Biochemist: A tryptophan sits in a loop just ahead of the paired catalytic cysteines of our target, a bacterial thioredoxin.

The target sequence is: MVITCPSCQAKNAVEAGKLDKEPVCGKCQAKLPMPDAPVELGDSDFDKIVKESKLPVLVDFWAPWCGPCRMMSPILENMAKKYAGKLLVAKLNTDDNPQTPASFGIRGIPTMILFRGGQEASRQVGAVPEAMLEKMVGVA

The starting design, a 70-residue minibinder, is: DYRAFREEYYRIVEEYFKNGGKLTPEIKRRYEEVVKRFREYLKRVKGSKRRKEARRMDNSMTSMFEAITQ

Backbone model:
């Protein structure tokens, strides 16, 4: 994943499995922040990020034509900020990345899947308020 | 017409979220009515592009229905 250094604006490639190692900017050595916004995933990087992450990964499977999916966006943004360092929030556009949703048997969207240790732990089919999603994830 | 169904469906979902995600009898009734009318529309829709769009909306509504009736 790519993290922009807040001190020098350099872009840094950081492995999801190394987020807990307090990575530093390769250019200026400033401490890089934990992600506080949903990260974009695709068919090419989904397995790597989900399997390498030391944090639980909440993935939102969505599409641009889906109105309820768009209602989840501010909820996911808030959760990503609120639980930075405790939860990795990600989004995958199913129109652009059809292979991953097919492999998880996703028939309808939005679908949010929680991954722990690279394995599906639970899923929520359909849009729900933040409190219900927080309960599914087990953040407190 | 498809656009009218879509707009009504989005309003019902929006009201559900404004109501704290609580399924009132009024929201449930409106939702069930829209789904029923949309599925009748889906039986009549012609053209592969329009059918694809309608099926995508049906899948979204099915997902939402499962969520709100849990």
């Amino acid at each position: 994943m790519v993290i922009t250094c807040p001190s020098c604006q350099a872009k840094n490639a950081v492995e999801a499995g190394k987020l807990d190692k307090e990575p530093v900017c390769g250019k200026c050595q400033a401490k890089l922040p934990m992600p506080d916004a949903p990260v974009e995933l695709g068919d090419s990087d989904f397995d790597k990020i989900v399997k390498e992450s030391k944090l639980p990964v909440l993935v939102d499977f969505w599409a641009p034509w889906c109105g309820p999916c768009r209602m989840m966006s501010p909820i996911l943004e808030n959760m990503a900020k609120k639980y930075a360092g405790k939860l990795l929030v990600a989004k995958l556009n199913t129109d652009d990345n059809p292979q991953t949703p097919a492999s998880f048997g996703i028939r309808g969207i939005p679908t949010m899947i929680l991954f722990r240790g690279g394995q599906e732990a639970s899923r929520q089919v359909g849009a729900v308020p933040e409190a219900m999603l927080e309960k599914m994830v087990g953040v407190a | 017409d498809y656009r009218a169904f879509r707009e009504e469906y989005y309003r019902i979902v929006e009201e559900y979220f404004k109501n704290g995600g609580k399924l009132t009898p009024e929201i449930k009734r409106r939702y069930e009515e829209v789904v029923k009318r949309f599925r009748e529309y889906l039986k009549r829709v012609k053209g592969s592009k329009r059918r694809k769009e309608a099926r995508r909306m049906d899948n979204s509504m099915t997902s939402m229905f499962e969520a709100i009736t849990q």

How are its mutants judged?

Structural biologist: Structures and outcomes alike are computed rather than measured, with each mutation's effect inferred from how a model rates the interface. Each mutant is made from, and compared with, the best design so far, called the reference.

Biochemist: What does M64Q/A67S, in the binder's third helix, do?

Structural biologist: It is predicted to be tolerated, performing about like the start, which stays the reference. Both side chains become more polar, but neither design docks reliably, so there are no contacts to compare.

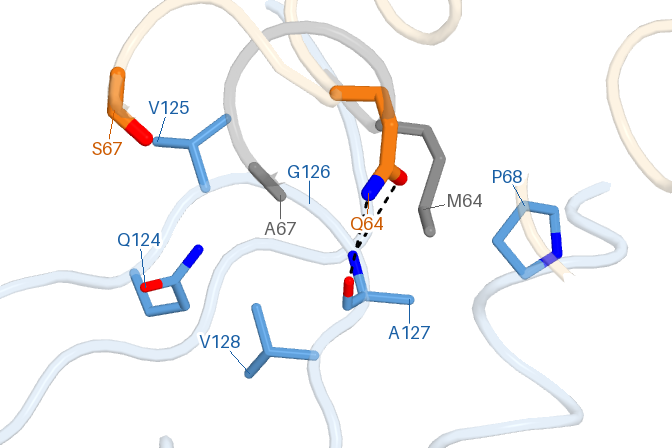
M64Q/A67S with target Pro68 and Gln124 through Val128, old side chains in gray, new ones in orange and target residues in blue. These views use one predicted model apiece and draw its polar contacts as dashes; the text counts only contacts that most of the models share.

Biochemist: And F17M/S60N, in the first and third helices?

Structural biologist: That is a large predicted gain and becomes the reference. The binder now has a definite placement. Its flexible Met17 lies against the target's hydrophobic Met71, Ala127 and Val128. Its Asn60 meets target Trp65 and Ile109 and hydrogen-bonds to the Ile109 backbone. Both look well suited, but their contributions cannot be separated.

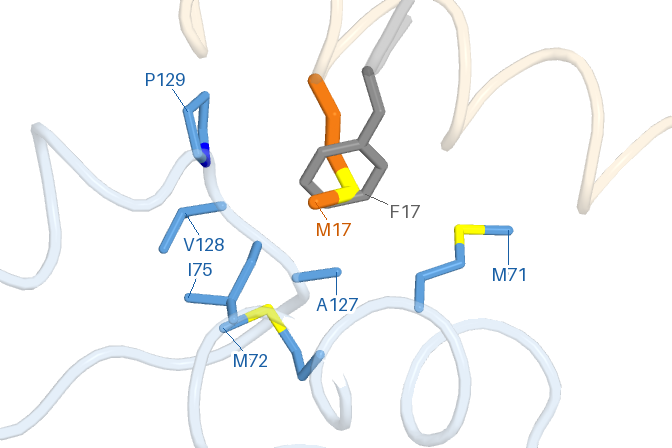
F17M with target Met71, Ala127, Val128 and their neighbors.

Biochemist: What about G20S/R56Y, in a loop and the third helix?

Structural biologist: It underperforms badly in silico and loses that definite placement. In the reference, binder Arg56 rests on target Trp65, while binder Gly20 grazes target Pro129 and Met132. Tyrosine may not reproduce arginine's fit against the indole, or the loop may need glycine's flexibility.

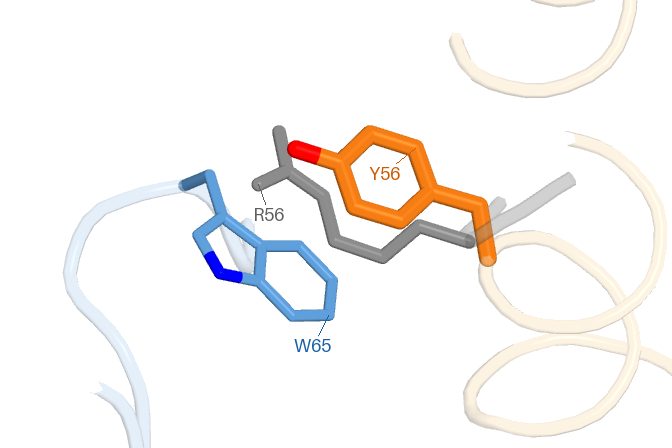
R56Y with target Trp65.

Biochemist: How does M17Q/G20T fare?

Structural biologist: It is predicted to weaken binding greatly, and no dependable arrangement emerges. Glutamine is about methionine's length but would put a polar amide against target Met71, Ala127 and Val128. Branched threonine could also strain the binder's loop.

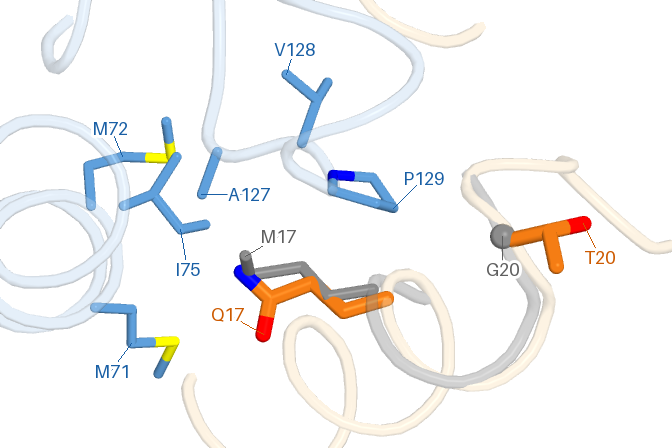
M17Q/G20T laid onto the earlier design's pose, with target Met71, Ala127, Val128 and Pro129.

Biochemist: Suppose the mutations are V13Q/R56M, in the first and third helices?

Structural biologist: The predicted loss is large, and the docking becomes uncertain. Binder Val13 sits against target Pro68 and Met71, a nonpolar surface that probably suits glutamine poorly. Methionine also removes the positive charge beside target Trp65, so either change could be responsible.

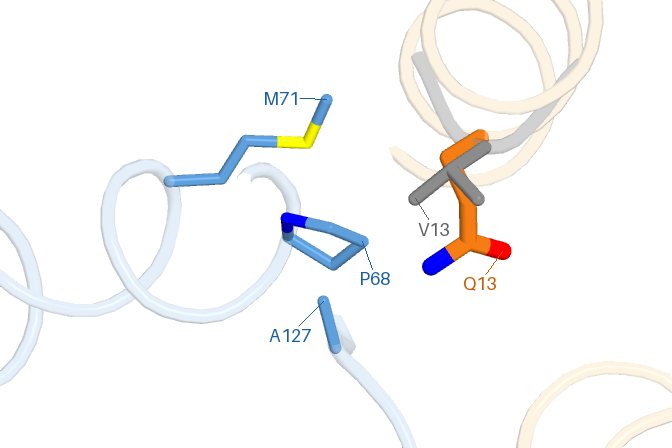
V13Q with target Pro68, Met71 and Ala127.

Biochemist: What happens with N60Y/S63E, both in the third helix?

Structural biologist: The pair is predicted to destabilize the complex severely, leaving it without a settled geometry. Tyrosine may be too bulky where binder Asn60 bonds to the target's Ile109 backbone. Glutamate adds size and charge where binder Ser63 only brushes target Arg107, Gly108 and Val125.

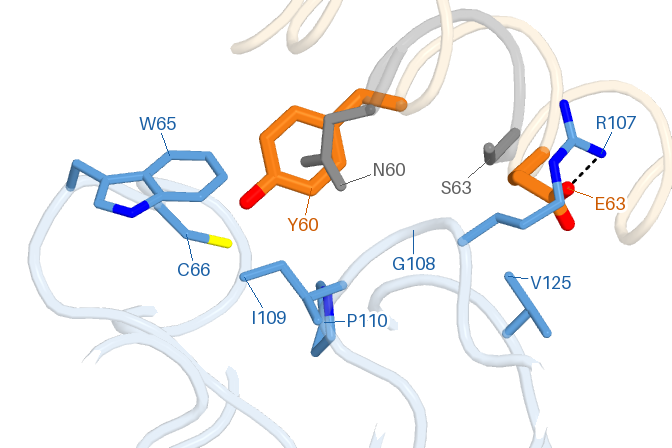
N60Y/S63E with target Trp65, Arg107, Gly108, Ile109 and Val125.

Biochemist: And M17L/G21Q, in the first helix and the following loop?

Structural biologist: It is predicted to be very damaging, with no trustworthy placement. Leucine stays hydrophobic, but its branching may fit target Met71, Ala127 and Val128 less well. Alternatively, the binder may need the backbone freedom of Gly21, which skims target Pro129 and Met132.

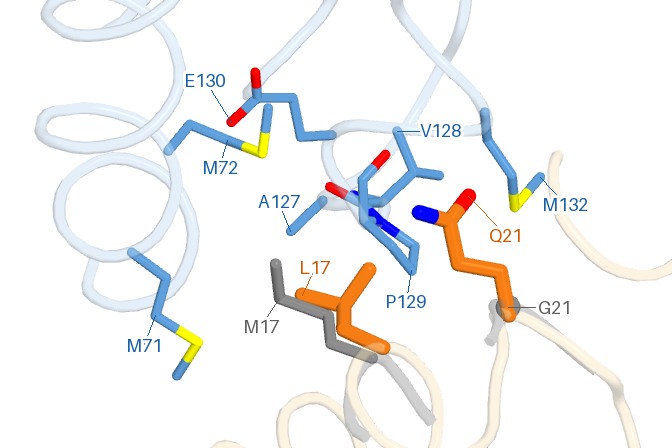
M17L/G21Q laid onto the earlier design's pose, with target Met71, Val128, Pro129 and Met132.

Biochemist: What does Y9Q/E14D do in the first helix?

Structural biologist: It underperforms the reference by a wide margin in silico, and its position is unresolved. Glutamine removes the binder ring lying on target Pro68, and aspartate shortens the side chain reaching target Met71. Both plausibly cost packing against that target helix.

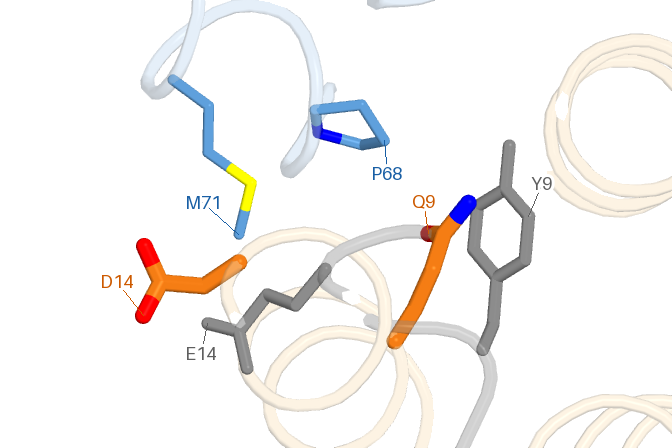
Y9Q/E14D with target Pro68 and Met71.

Biochemist: How about E14Q/M17N?

Structural biologist: Binding is predicted to weaken sharply, and the binder again fails to settle. Gln14 keeps the length of the glutamate that touches target Met71. Asn17 is shorter and more polar than methionine, making it the likelier problem on chemical grounds, though this pair cannot prove it.

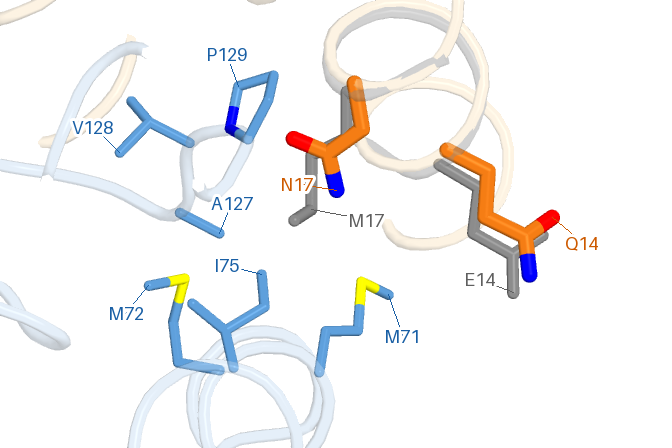
E14Q/M17N laid onto the earlier design's pose, with target Met71, Ala127 and Val128.

Biochemist: What of the aromatic pair M17Y/R56F?

Structural biologist: It brings a large predicted loss, with no reliable contacts to inspect. A rigid tyrosine may not fit where binder Met17 meets target Met71 and Val128. Phenylalanine could in principle stack on target Trp65, but lacks arginine's charge and flexibility.

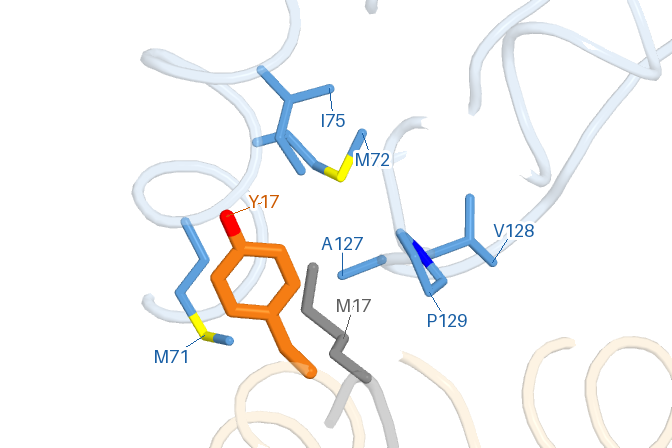
M17Y with target Met71, Met72, Ile75 and Val128.

Biochemist: And V13A/R56Q?

Structural biologist: That is predicted to be highly damaging, and the binding geometry is left undefined. Alanine would cover less of target Pro68 and Met71 than valine does, while glutamine offers target Trp65 a shorter, neutral partner.

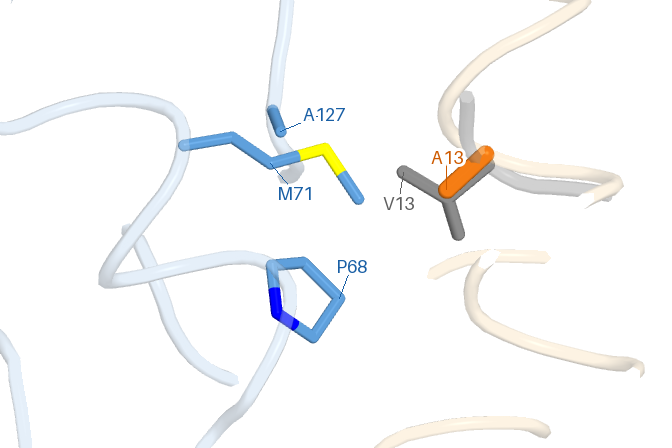
V13A with target Pro68, Met71 and Ala127.

Biochemist: Where does E14Q/S63A land?

Structural biologist: It outperforms the reference in silico and replaces it. Binder Gln14 still touches target Met71, and binder Ala63 now nestles against target Arg107. The binder's Met64 moves from target Gly126 to Gly108, Ile109 and Val125, while its Tyr10 gives up target Pro68 and a hydrogen bond to the Gly67 backbone. Alanine's helix preference may help, though neither mutation is isolated. The result also points to Asn17 as the trouble in E14Q/M17N.

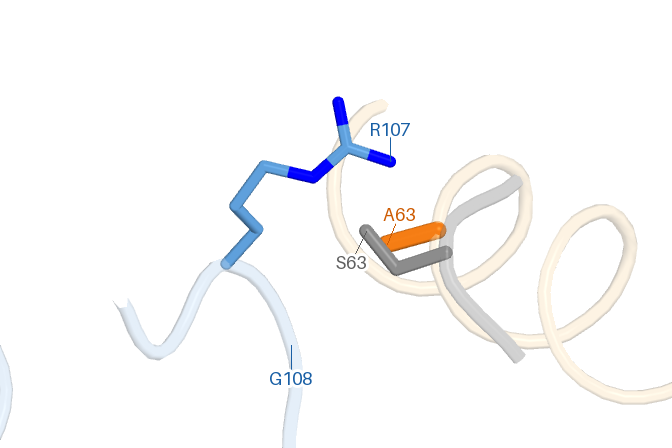
S63A with target Arg107 and Gly108.

Biochemist: From there, what does M17I/A63E do?

Structural biologist: It is predicted to weaken binding. Binder Ile17 keeps methionine's partners and adds target Pro129, and binder Glu63 forms a salt bridge with target Arg107, so the contacts don't explain the loss. Isoleucine's branching near the helix backbone is one possible cost.

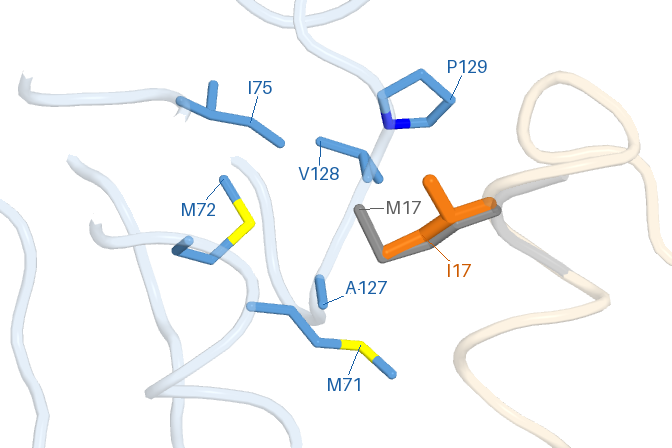
M17I with target Met71, Ala127, Val128 and Pro129.

Biochemist: How does M17F/N60S compare?

Structural biologist: Restoring these starting residues is predicted to destabilize the complex greatly. Binder Phe17 additionally reaches target Met72, Ile75 and Pro129. Binder Ser60 keeps the backbone hydrogen bond but trades packing on target Trp65 and Ile109 for Gly108. The binder's Ala63 leaves target Arg107, and its Met64 swaps target Gly108 and Ile109 for Gly126. The ring's extra reach apparently cannot offset a less well seated third helix.

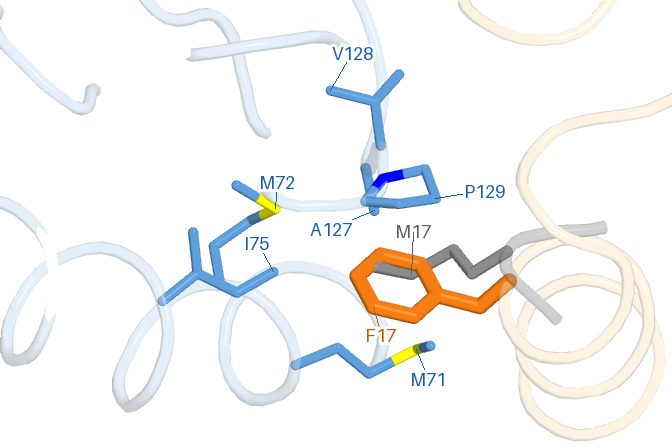
M17F with target Met71, Met72, Ile75 and Pro129.

Biochemist: What about R56L/A67R, along the third helix?

Structural biologist: It underperforms heavily in silico, and the binder shifts. Its Leu56 touches target Trp65 and Arg107, and its Arg67 hydrogen-bonds to the backbone of target Val125, where alanine simply packs. New contacts appear, but binder Asn60 loses target Trp65, binder Ala63 loses target Arg107, and binder Met64 loses target Gly108. The displacement probably outweighs the additions.

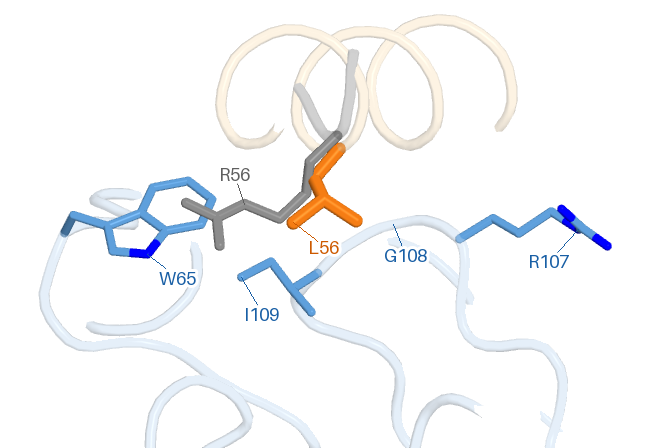
R56L with the old binder laid onto the new pose, beside target Trp65, Arg107, Gly108 and Ile109.

Biochemist: And Y10H/N60H, in the first and third helices?

Structural biologist: A large predicted loss follows. Binder His10 keeps tyrosine's contacts with target Gly67 and Met71. Binder His60 retains asparagine's interactions, adding target Gly108 and a hydrogen bond to the Arg107 backbone. However, binder Met64 leaves target Gly108, Ile109 and Val125 for Gly126. The imidazole may crowd it, though the contacts give no clear explanation.

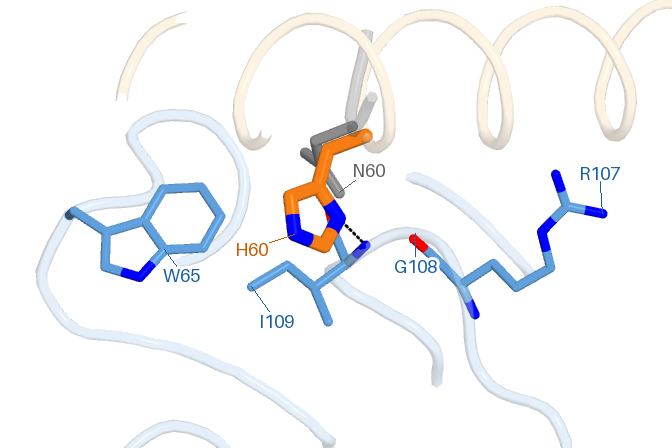
N60H with target Trp65, Arg107, Gly108 and Ile109.

Biochemist: What comes of Y9F/V35I, in the first and second helices?

Structural biologist: It is predicted to be advantageous and becomes the reference. Binder Phe9 keeps a ring on target Pro68, while binder Ile35 has no consistent target contact, like the valine it replaces. The binder's Met64 exchanges target Gly108 and Ile109 for Pro68 and Pro110, and its Gln14 leaves target Met71. Dropping the hydroxyl may suit the nonpolar proline, or isoleucine may improve the binder's own packing.

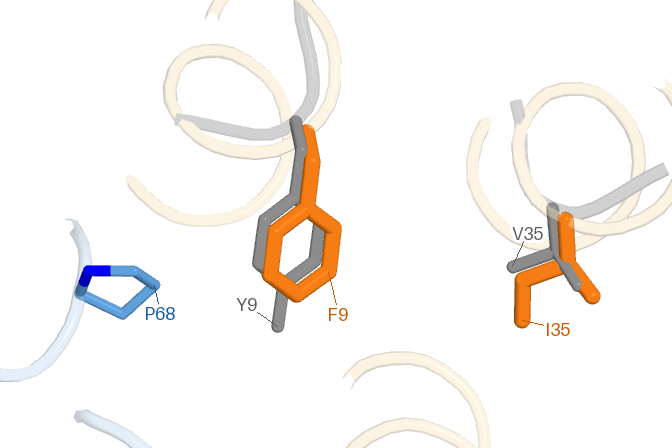
Y9F/V35I with target Pro68.

Biochemist: Which design is best overall?

Structural biologist: That one, which far outperforms the start in silico and has a confidently predicted interface. It carries Y9F/E14Q/F17M/V35I/S60N/S63A.

Its sequence is: DYRAFREEFYRIVQEYMKNGGKLTPEIKRRYEEVIKRFREYLKRVKGSKRRKEARRMDNNMTAMFEAITQ

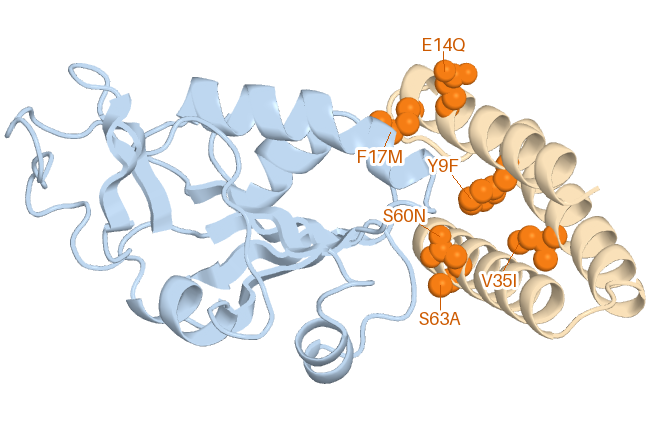
The whole final complex, with the target pale blue, the binder pale orange and side chains that differ from the start as orange spheres.

Biochemist: So what does this target want from a binder?

Structural biologist: The predictions favor a largely nonpolar face on the binder's first helix. That means a ring at 9 on target Pro68, tyrosine at 10 over target Gly67 and Met71, valine at 13 on target Pro68 and Met71, and flexible methionine at 17 against target Met71 and Ala127 through Pro129.

On the third helix, they favor arginine at 56 on target Trp65, and asparagine at 60 both touching that ring and bonding to the target's Ile109 backbone. Small alanines at 63 and 67 meet target Arg107 and Val125, methionine at 64 covers target Pro68, Pro110 and Gly126, and glutamate at 66 pairs with target Arg107.

They disfavor mutants with polar, branched or aromatic residues at binder position 17, smaller or bulkier ones at 60, long charged ones at 63 or 67, or replacements of Val13, Arg56 or the loop glycines. These mutations all come in pairs, so each individual preference is an inference. An added hydrogen bond or salt bridge does not ensure a predicted gain, and the fit of both helices together appears to matter more.